Researcher: The binder covers a patch of helices and loops on the molecular chaperone TorD from Eggerthellaceae.

The target sequence is MQTNSIDEQGVWQARAAMWELLAFSLRYPDAELADAVAGGEWADAAAEVANVLKGDSPQLGHFAEAPAPCHPECSAAGAESKDPLRRGGADDRPADELLHALRAEATRLFVGAPDAACSPYEGVWRAADDGVQALLFVNPHSMEVERFMRSCGLGRPEGTNEPLDHAATECELLQHLAMLEAGLAEPPGGLDPGALPGGSPAAAYASFLDDHARAWMPRFAERLAAESREPFYRAAAQLLGAFVS

The starting design, a 67-residue minibinder, is SEEKEEEIREFIENLENLREFYEEKLERLEELKEYGEISEEFIEQFEEAFREQYREAMEILEDLIEQ

The two are predicted to dock like this:
């Protein structure tokens, strides 16, 4: 069945890639992330995908093309790149040192004690909107996200005990729905795409983006950029904010 | 009712998920403490915040059962 033009399939594939990159960026840091950040591959991937999507999301144009590196004498020691993705994104620290720094910062930002500097859970943000206590897992918004994911044939991701309304998990859901629309993935358990919320992967994607992700992710991105002490998290926050706006 | 019983089961399952979440985070925090990135006081504050969250969730469950 022909569903999309090549241009439309390419846009859906790029959306999936952006959501994948953001999910990777917002999960608890591992060696793969630290390697990608230290080696510049994270910034390269972000710029490449932003370039494809800038027609859809004009604010991504700020990230779409990193300037070529200057001659060595043009690269001032300690000076930040003017490129938003490399303004501290291509860190000079060795990957193992960077990993520990990112984990400490992720803990301060997303876990905190007693409170996260920037909670990564939709239910926490939405509970504040409602004037009620923000409880993990059991608040109505977290449970709505869980039910939406079950309606898409999805369970909890392996390797994490996070509530399903964690920013990275919502990114992974949107990645999955974009992959289904691009024809690059199959629904789990043979689920008919017509059984998805709204009757198609694109409809399910739009519904979740509008009803859930956009209800909190722009504010989350703004707070993350403001609170982050690591350049990587400031860059990831700015990219997310440009993409979901 | 059947709908109420399912709501209660779902809530209880999510309380267990909350406990597993806490145990995983505690393991990460202990690793960071060993590396010198956070203090024992940080972990104590996290444990207290979790106990309060769990207590509040239990109160909601009790209200659901009494309905």
């Amino acid at each position: 069945m022909q569903t999309n033009s090549i241009d439309e399939q390419g846009v859906w594939q790029a959306r999936a890639a952006m959501w994948e990159l953001l999910a990777f960026s917002l999960r608890y840091p591992d060696a793969e992330l630290a390697d990608a950040v230290a080696g510049g591959e994270w910034a390269d991937a972000a710029a490449e995908v932003a370039n494809v999507l800038k027609g859809d999301s004009p604010q991504l144009g700020h990230f779409a093309e990193a300037p070529a590196p200057c001659h060595p004498e043009c690269s001032a020691a300690g000076a930040e790149s003017k490129d938003p993705l490399r303004r501290g994104g291509a860190d000079d620290r060795p990957a193992d040192e960077l990993l520990h720094a990112l984990r400490a910062e992720a803990t301060r930002l997303f876990v905190g004690a007693p409170d996260a500097a920037c909670s990564p859970y939709e239910g926490v943000w939405r509970a504040a909107d409602d004037g009620v206590q923000a409880l993990l897992f059991v608040n109505p918004h977290s449970m709505e996200v869980e039910r939406f994911m079950r309606s898409c044939g999805l369970g909890r991701p392996e390797g994490t005990n996070e509530p399903l309304d964690h920013a990275a998990t919502e990114c992974e859901l949107l990645q999955h729905l974009a992959m289904l629309e691009a024809g690059l993935a199959e629904p789990p358990g043979g689920l008919d795409p017509g059984a998805l919320p709204g009757g198609s992967p694109a409809a399910a994607y739009a519904s979740f983006l509008d009803d859930h992700a956009r209800a909190w992710m722009p504010r989350f991105a703004e707070r993350l950029a403001a609170e982050s002490r690591e350049p990587f998290y400031r860059a990831a926050a700015q990219l997310l904010g440009a993409f979901v706006s | 009712s059947e709908e109420k019983e399912e709501e209660i089961r779902e809530f209880i399952e999510n309380l267990e998920n909350l406990r597993e979440f806490y145990e995983e985070k505690l393991e990460r925090l202990e690793e960071l403490k060993e590396y010198g990135e956070i203090s024992e006081e940080f972990i104590e504050q996290f444990e207290e915040a979790f106990r309060e969250q769990y207590r509040e969730a239990m109160e909601i469950l009790e209200d659901l059962i009494e309905q």

What does that surface offer?

Modeller: Loops present the hydrophobic L135, L136, F137 and V138 alongside polar N161 and E162, while helices supply A104, T107, R147 and R150. Residues numbered 100 or above are the target's, as is Y28; the rest are the binder's. All structures and binding changes here are computed, not measured.

Researcher: The first variant combines E10N and F42Y. E10 forms salt bridges with R147 and R150, and F42 rests against T107, G112 and A113. Upgrade or downgrade?

Modeller: A predicted downgrade. N10 finds no steady partner, Y42 leaves T107, and N14 loses its hydrogen bond to E146, although E31 pairs with R103. Removing an acid beside two arginines is a plausible cause, but the swaps are not separated.

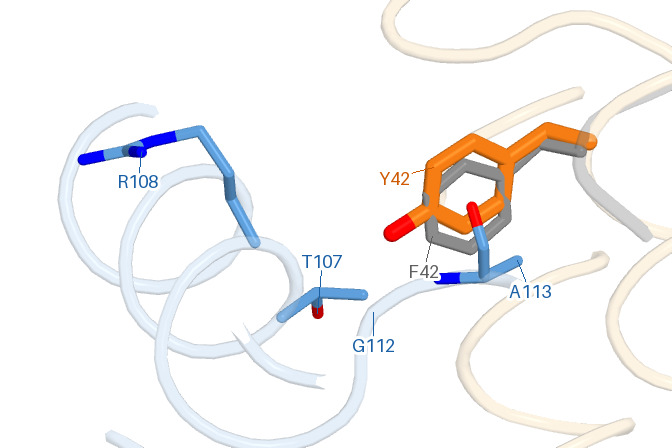
F42Y beside target T107, G112 and A113, with the old side chain gray, the new one orange and target residues blue. Here and below, any dashes link polar atoms that lie close in one sampled model; the description keeps to bonds found in a majority of the models.

Researcher: Would E20L with A49S raise or lower binding? E20 only grazes N161, as A49 does P114.

Modeller: Neither; predicted binding stays about level. L20 settles against N161, while S49 remains marginal. Both positions seem too peripheral for these swaps to matter.

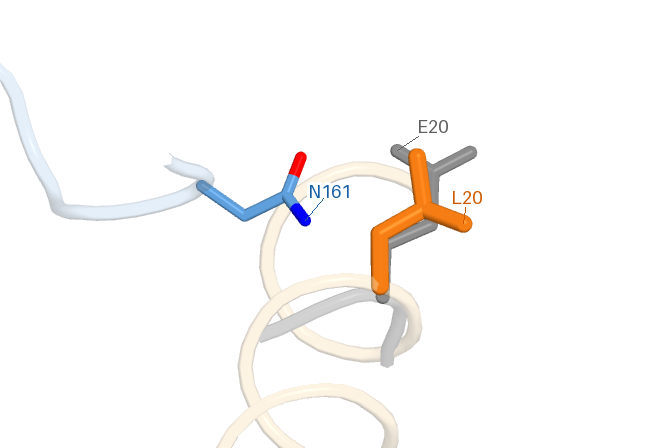
E20L beside target N161.

Researcher: What is your verdict on E37F with A49W? E37, in the binder's loop, lies against A104, and A49 skims P114.

Modeller: Neither help nor hindrance, by prediction. F37 reaches H100 as well as A104. W49 meets L136, but Q53 stops packing there and gains a hydrogen bond to the A134 backbone. The added bulk may largely trade one contact for another.

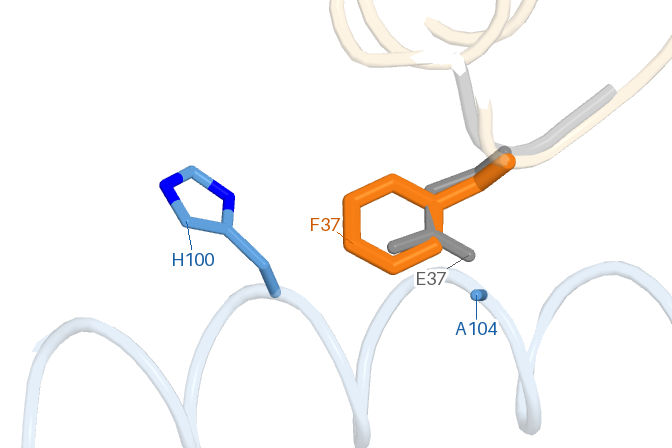
E37F beside target H100 and A104.

Researcher: R28 lies against target Y28, and L32 against R103, A104 and T107. How do R28V and L32F affect the favourability of binding?

Modeller: It falls sharply in the model. V28 still touches target Y28. F32 contacts that tyrosine and R103 but leaves A104 and T107, and Q53 loses its hydrogen bond to the L136 backbone. A rigid ring may fit poorly where leucine nestles against the helix, though the valine could contribute.

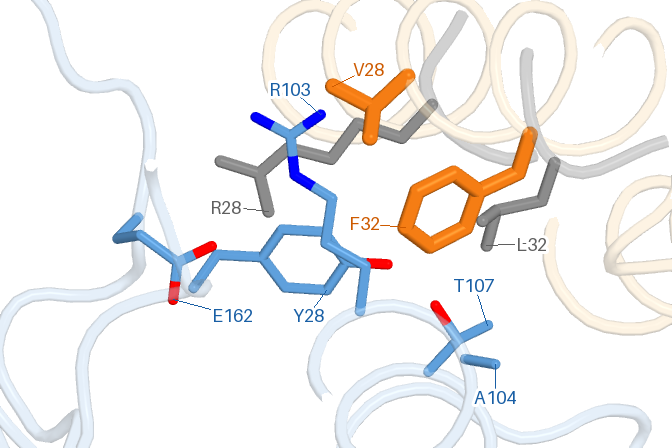
L32F and R28V beside target Y28, R103, A104 and T107.

Researcher: E24 hydrogen-bonds to both the side chain and backbone of N161, and Y35 leans on H100. Do E24D and Y35F impair binding?

Modeller: No, predicted binding is intact. The shorter D24 touches N161 without either hydrogen bond, and F35 keeps H100. Those bonds may add little because water competes for the same groups.

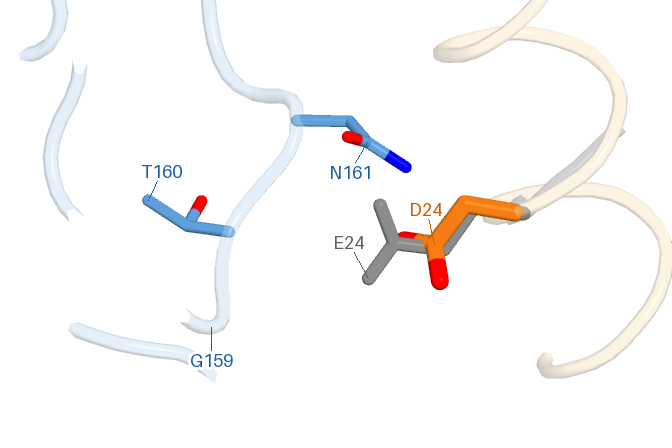
E24D beside target T160 and N161.

Researcher: N17 sits against F137, and I60 brushes L135. Rank N17H with I60V against the parent sequence, the best design so far.

Modeller: The variant is predicted to bind more strongly, so both swaps carry forward. H17 spans F137 and R156, and N14 gains a hydrogen bond to the F137 backbone. V60 only skims Q133 and L135, and E56 leaves L135. A flat ring should suit both a phenyl and an arginine, but histidine's share is not isolated.

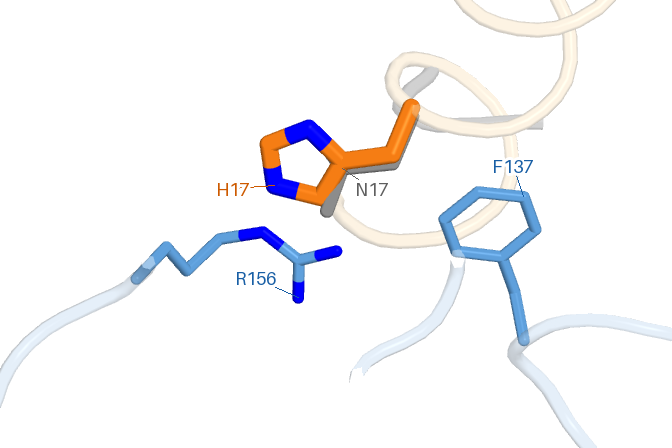
N17H beside target F137 and R156.

Researcher: F21 contacts Y121, L136, F137, E162 and P163, while R28 meets target Y28. Is F21I with R28H an upgrade or a downgrade?

Modeller: A sideways move in the prediction. I21 gives up Y121 and L136 but adds N161, and H28 keeps the tyrosine. A new hydrogen bond from H17 to the N161 backbone and a salt bridge from E20 to R156 may compensate.

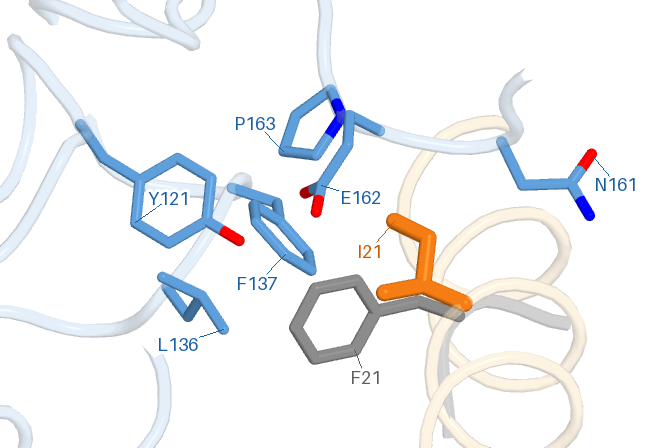
F21I beside target Y121, L136, F137, N161, E162 and P163.

Researcher: Would R28I with Q45E be expected to raise or lower binding? The old residues touch target Y28 and A113, respectively.

Modeller: It would likely change little. Both replacements keep those partners, though L32 slips off A104. Neither contact appears to depend on charge.

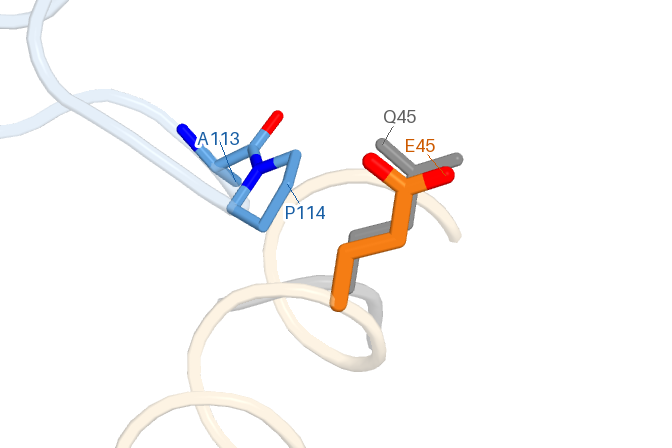
Q45E beside target A113 and P114.

Researcher: N14 rests on F137 and hydrogen-bonds to its backbone, and R28 adjoins target Y28. Do N14Y and R28K help or hinder?

Modeller: They are a large predicted hindrance. Y14 touches F137 and V138 without the hydrogen bond, while F21 loses Y121 and L32 loses A104. K28 keeps its contact, and histidine and isoleucine were tolerated there, so I suspect the bulky tyrosine displaces the binder's first helix.

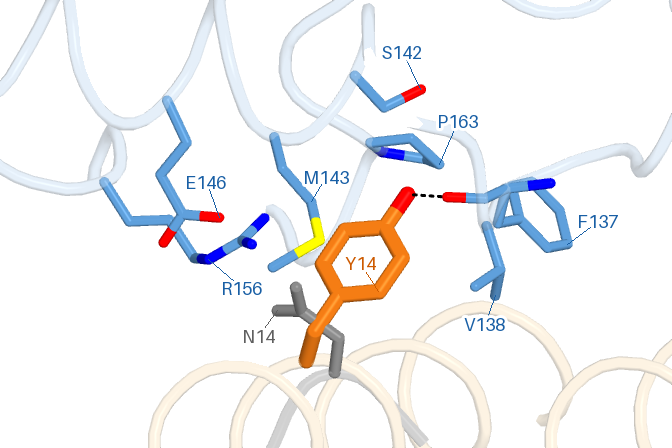
N14Y beside target F137, V138 and E146.

Researcher: How favourable is binding with N14G and E37S? These replace the asparagine bonded to F137 and the glutamate against A104.

Modeller: It is essentially unaffected in the model. Both small residues make only glancing contact, and E10 loses R150 while keeping R147. The hydrogen bond from position 14 looks dispensable, which points to crowding as the trouble with tyrosine.

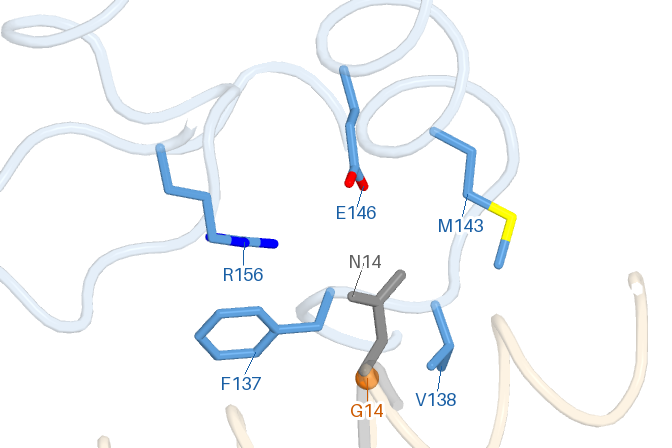
N14G beside target F137, V138 and E146.

Researcher: F11 sits on V138, and H17 against F137 and R156. Do F11L and H17F impair binding?

Modeller: No, it is predicted to hold. L11 touches V138 and M143, F17 keeps both partners, and E56 and A57 meet L135 and V138, respectively. Position 17 may need a flat face more than histidine's nitrogens.

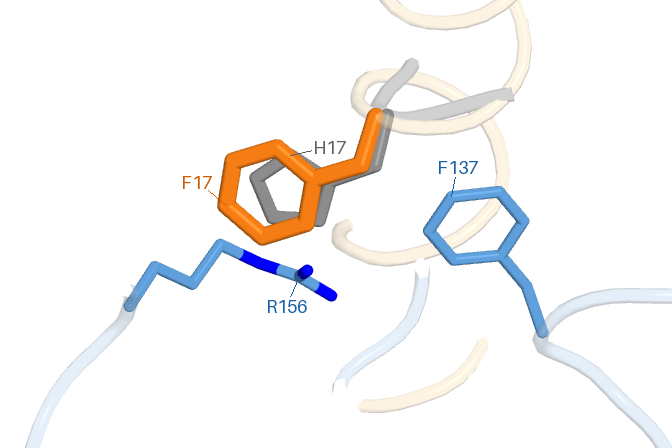
H17F beside target F137 and R156.

Researcher: F11 touches V138, and F21 lies among Y121, L136, F137, E162 and P163. Which binds more strongly, F11I with F21W or the parent sequence?

Modeller: The variant appears stronger in the model and becomes the parent sequence. I11 moves to M143, and E56 regains L135. W21 contacts L136, F137 and E162 and hydrogen-bonds to Y121 and E162. Indole offers a broad hydrophobic face plus an NH donor, plausibly suiting this mixed site, though I11 may share the credit.

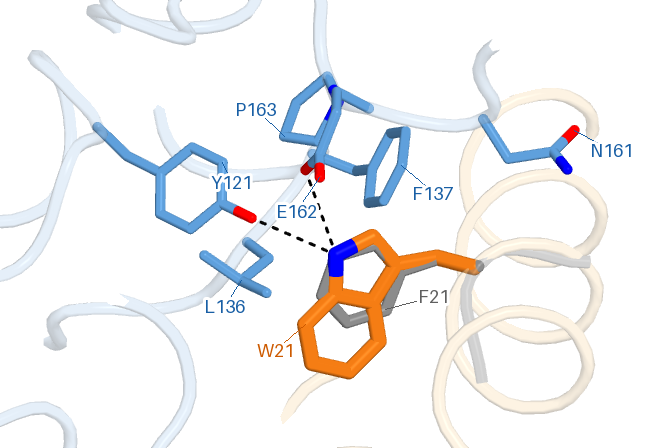
F21W beside target Y121, L136, F137 and E162.

Researcher: L15 hardly reaches V138, and R28 still meets target Y28. Is L15V with R28A an upgrade or a downgrade?

Modeller: Neither, as modelled. V15 stays marginal, and even A28 touches the tyrosine, suggesting that the long arginine adds little. Elsewhere Q53 gains L135, A49 loses P114, and E13 nears the like-charged E146, with no evident net cost.

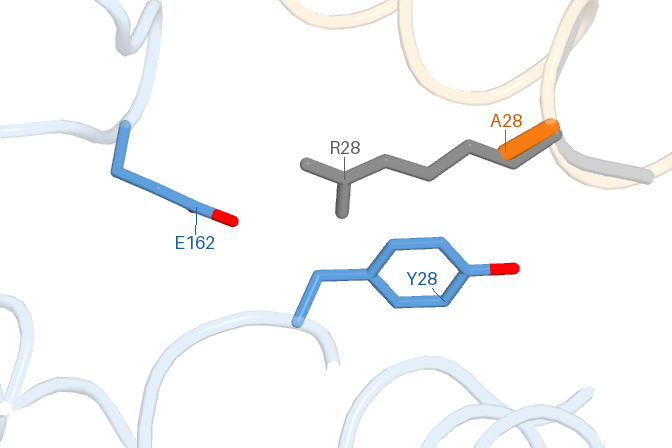
R28A beside target Y28 and E162.

Researcher: W21 bonds to Y121 and E162 and rests on L136 and F137, while F42 covers T107, G112 and A113. Would W21E with F42W raise or lower binding?

Modeller: Lower it, the model predicts. W42 keeps all three partners, but E21 loses the hydrophobic contacts and hydrogen bonds and puts negative charge beside E162. K25 also loses its salt bridge to E162, and E24 its bond to the N161 backbone. Position 21 is the likelier cause.

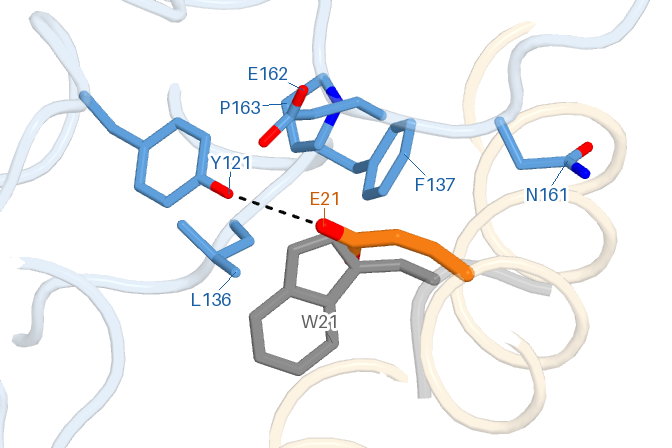
W21E beside target Y121, L136, F137 and E162.

Researcher: Your verdict on E37S with F42Y? E37 touches A104, and F42 touches T107, G112 and A113.

Modeller: No real predicted difference. S37 just brushes A104, and Y42 again leaves T107. Tolerating tyrosine here suggests E10N caused the first variant's decline, although the parent sequence has since changed.

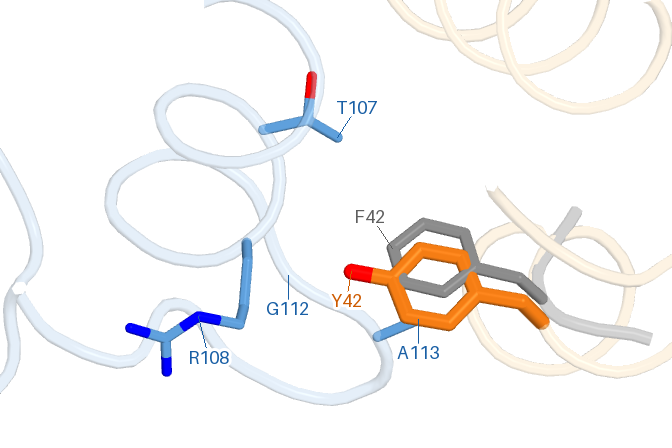
F42Y beside target T107, G112 and A113.

Researcher: W21 engages Y121, L136, F137 and E162, and E56 lies against L135. What do W21L and E56I do to the favourability of binding?

Modeller: It goes down in the prediction. I56 touches Q133 and L135, but L21 contacts only N161 and E162, and E24 again loses its backbone bond. Leucine brings no charge clash, so the missing indole is a likely explanation, though I56 is not tested alone.

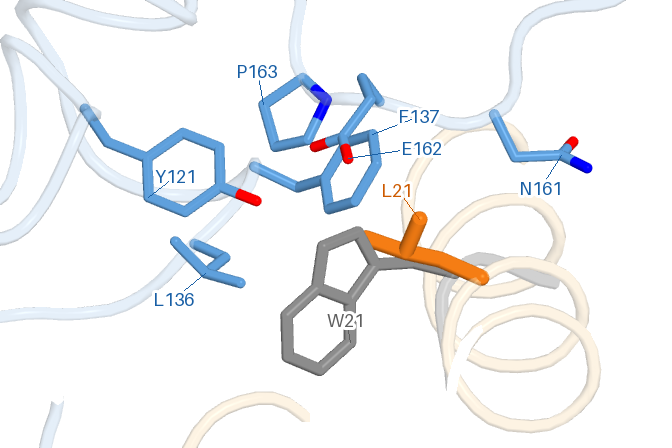
W21L beside target Y121, L136, F137 and E162.

Researcher: Which design comes out best overall?

Modeller: The one carrying F11I, N17H, F21W and I60V. It has a confidently modelled interface and is predicted to bind better than the start.

Its sequence is SEEKEEEIREIIENLEHLREWYEEKLERLEELKEYGEISEEFIEQFEEAFREQYREAMEVLEDLIEQ

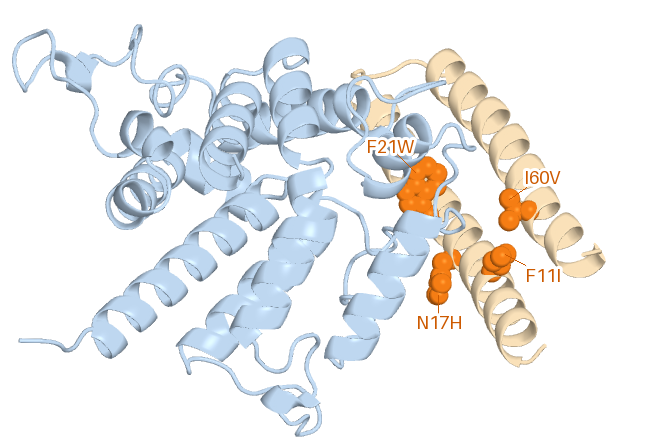
The final complex, with the target pale blue, the binder pale orange and side chains that differ from the start as orange spheres.

Researcher: What does this target want from a binder?

Modeller: The predictions favor a first helix that gathers around F137: tryptophan at 21, also bonding to Y121 and E162, a histidine or phenylalanine ring at 17 reaching R156, and a small residue at 14. They also favor an acid at 10 facing R147 and R150, and leucine at 32 against A104 and T107. Isoleucine at 11 meets M143, and position 42 accepts phenylalanine or tyrosine over G112 and A113. L18, K25 and F46 also sit in the interface but are never varied.

Positions 20, 28, 37, 45 and 49 look permissive. The swaps to avoid are bulky rings at 14 or 32, glutamate or leucine in place of W21, and removal of the charge at 10. Since every variant pairs two swaps, each of these preferences is an inference.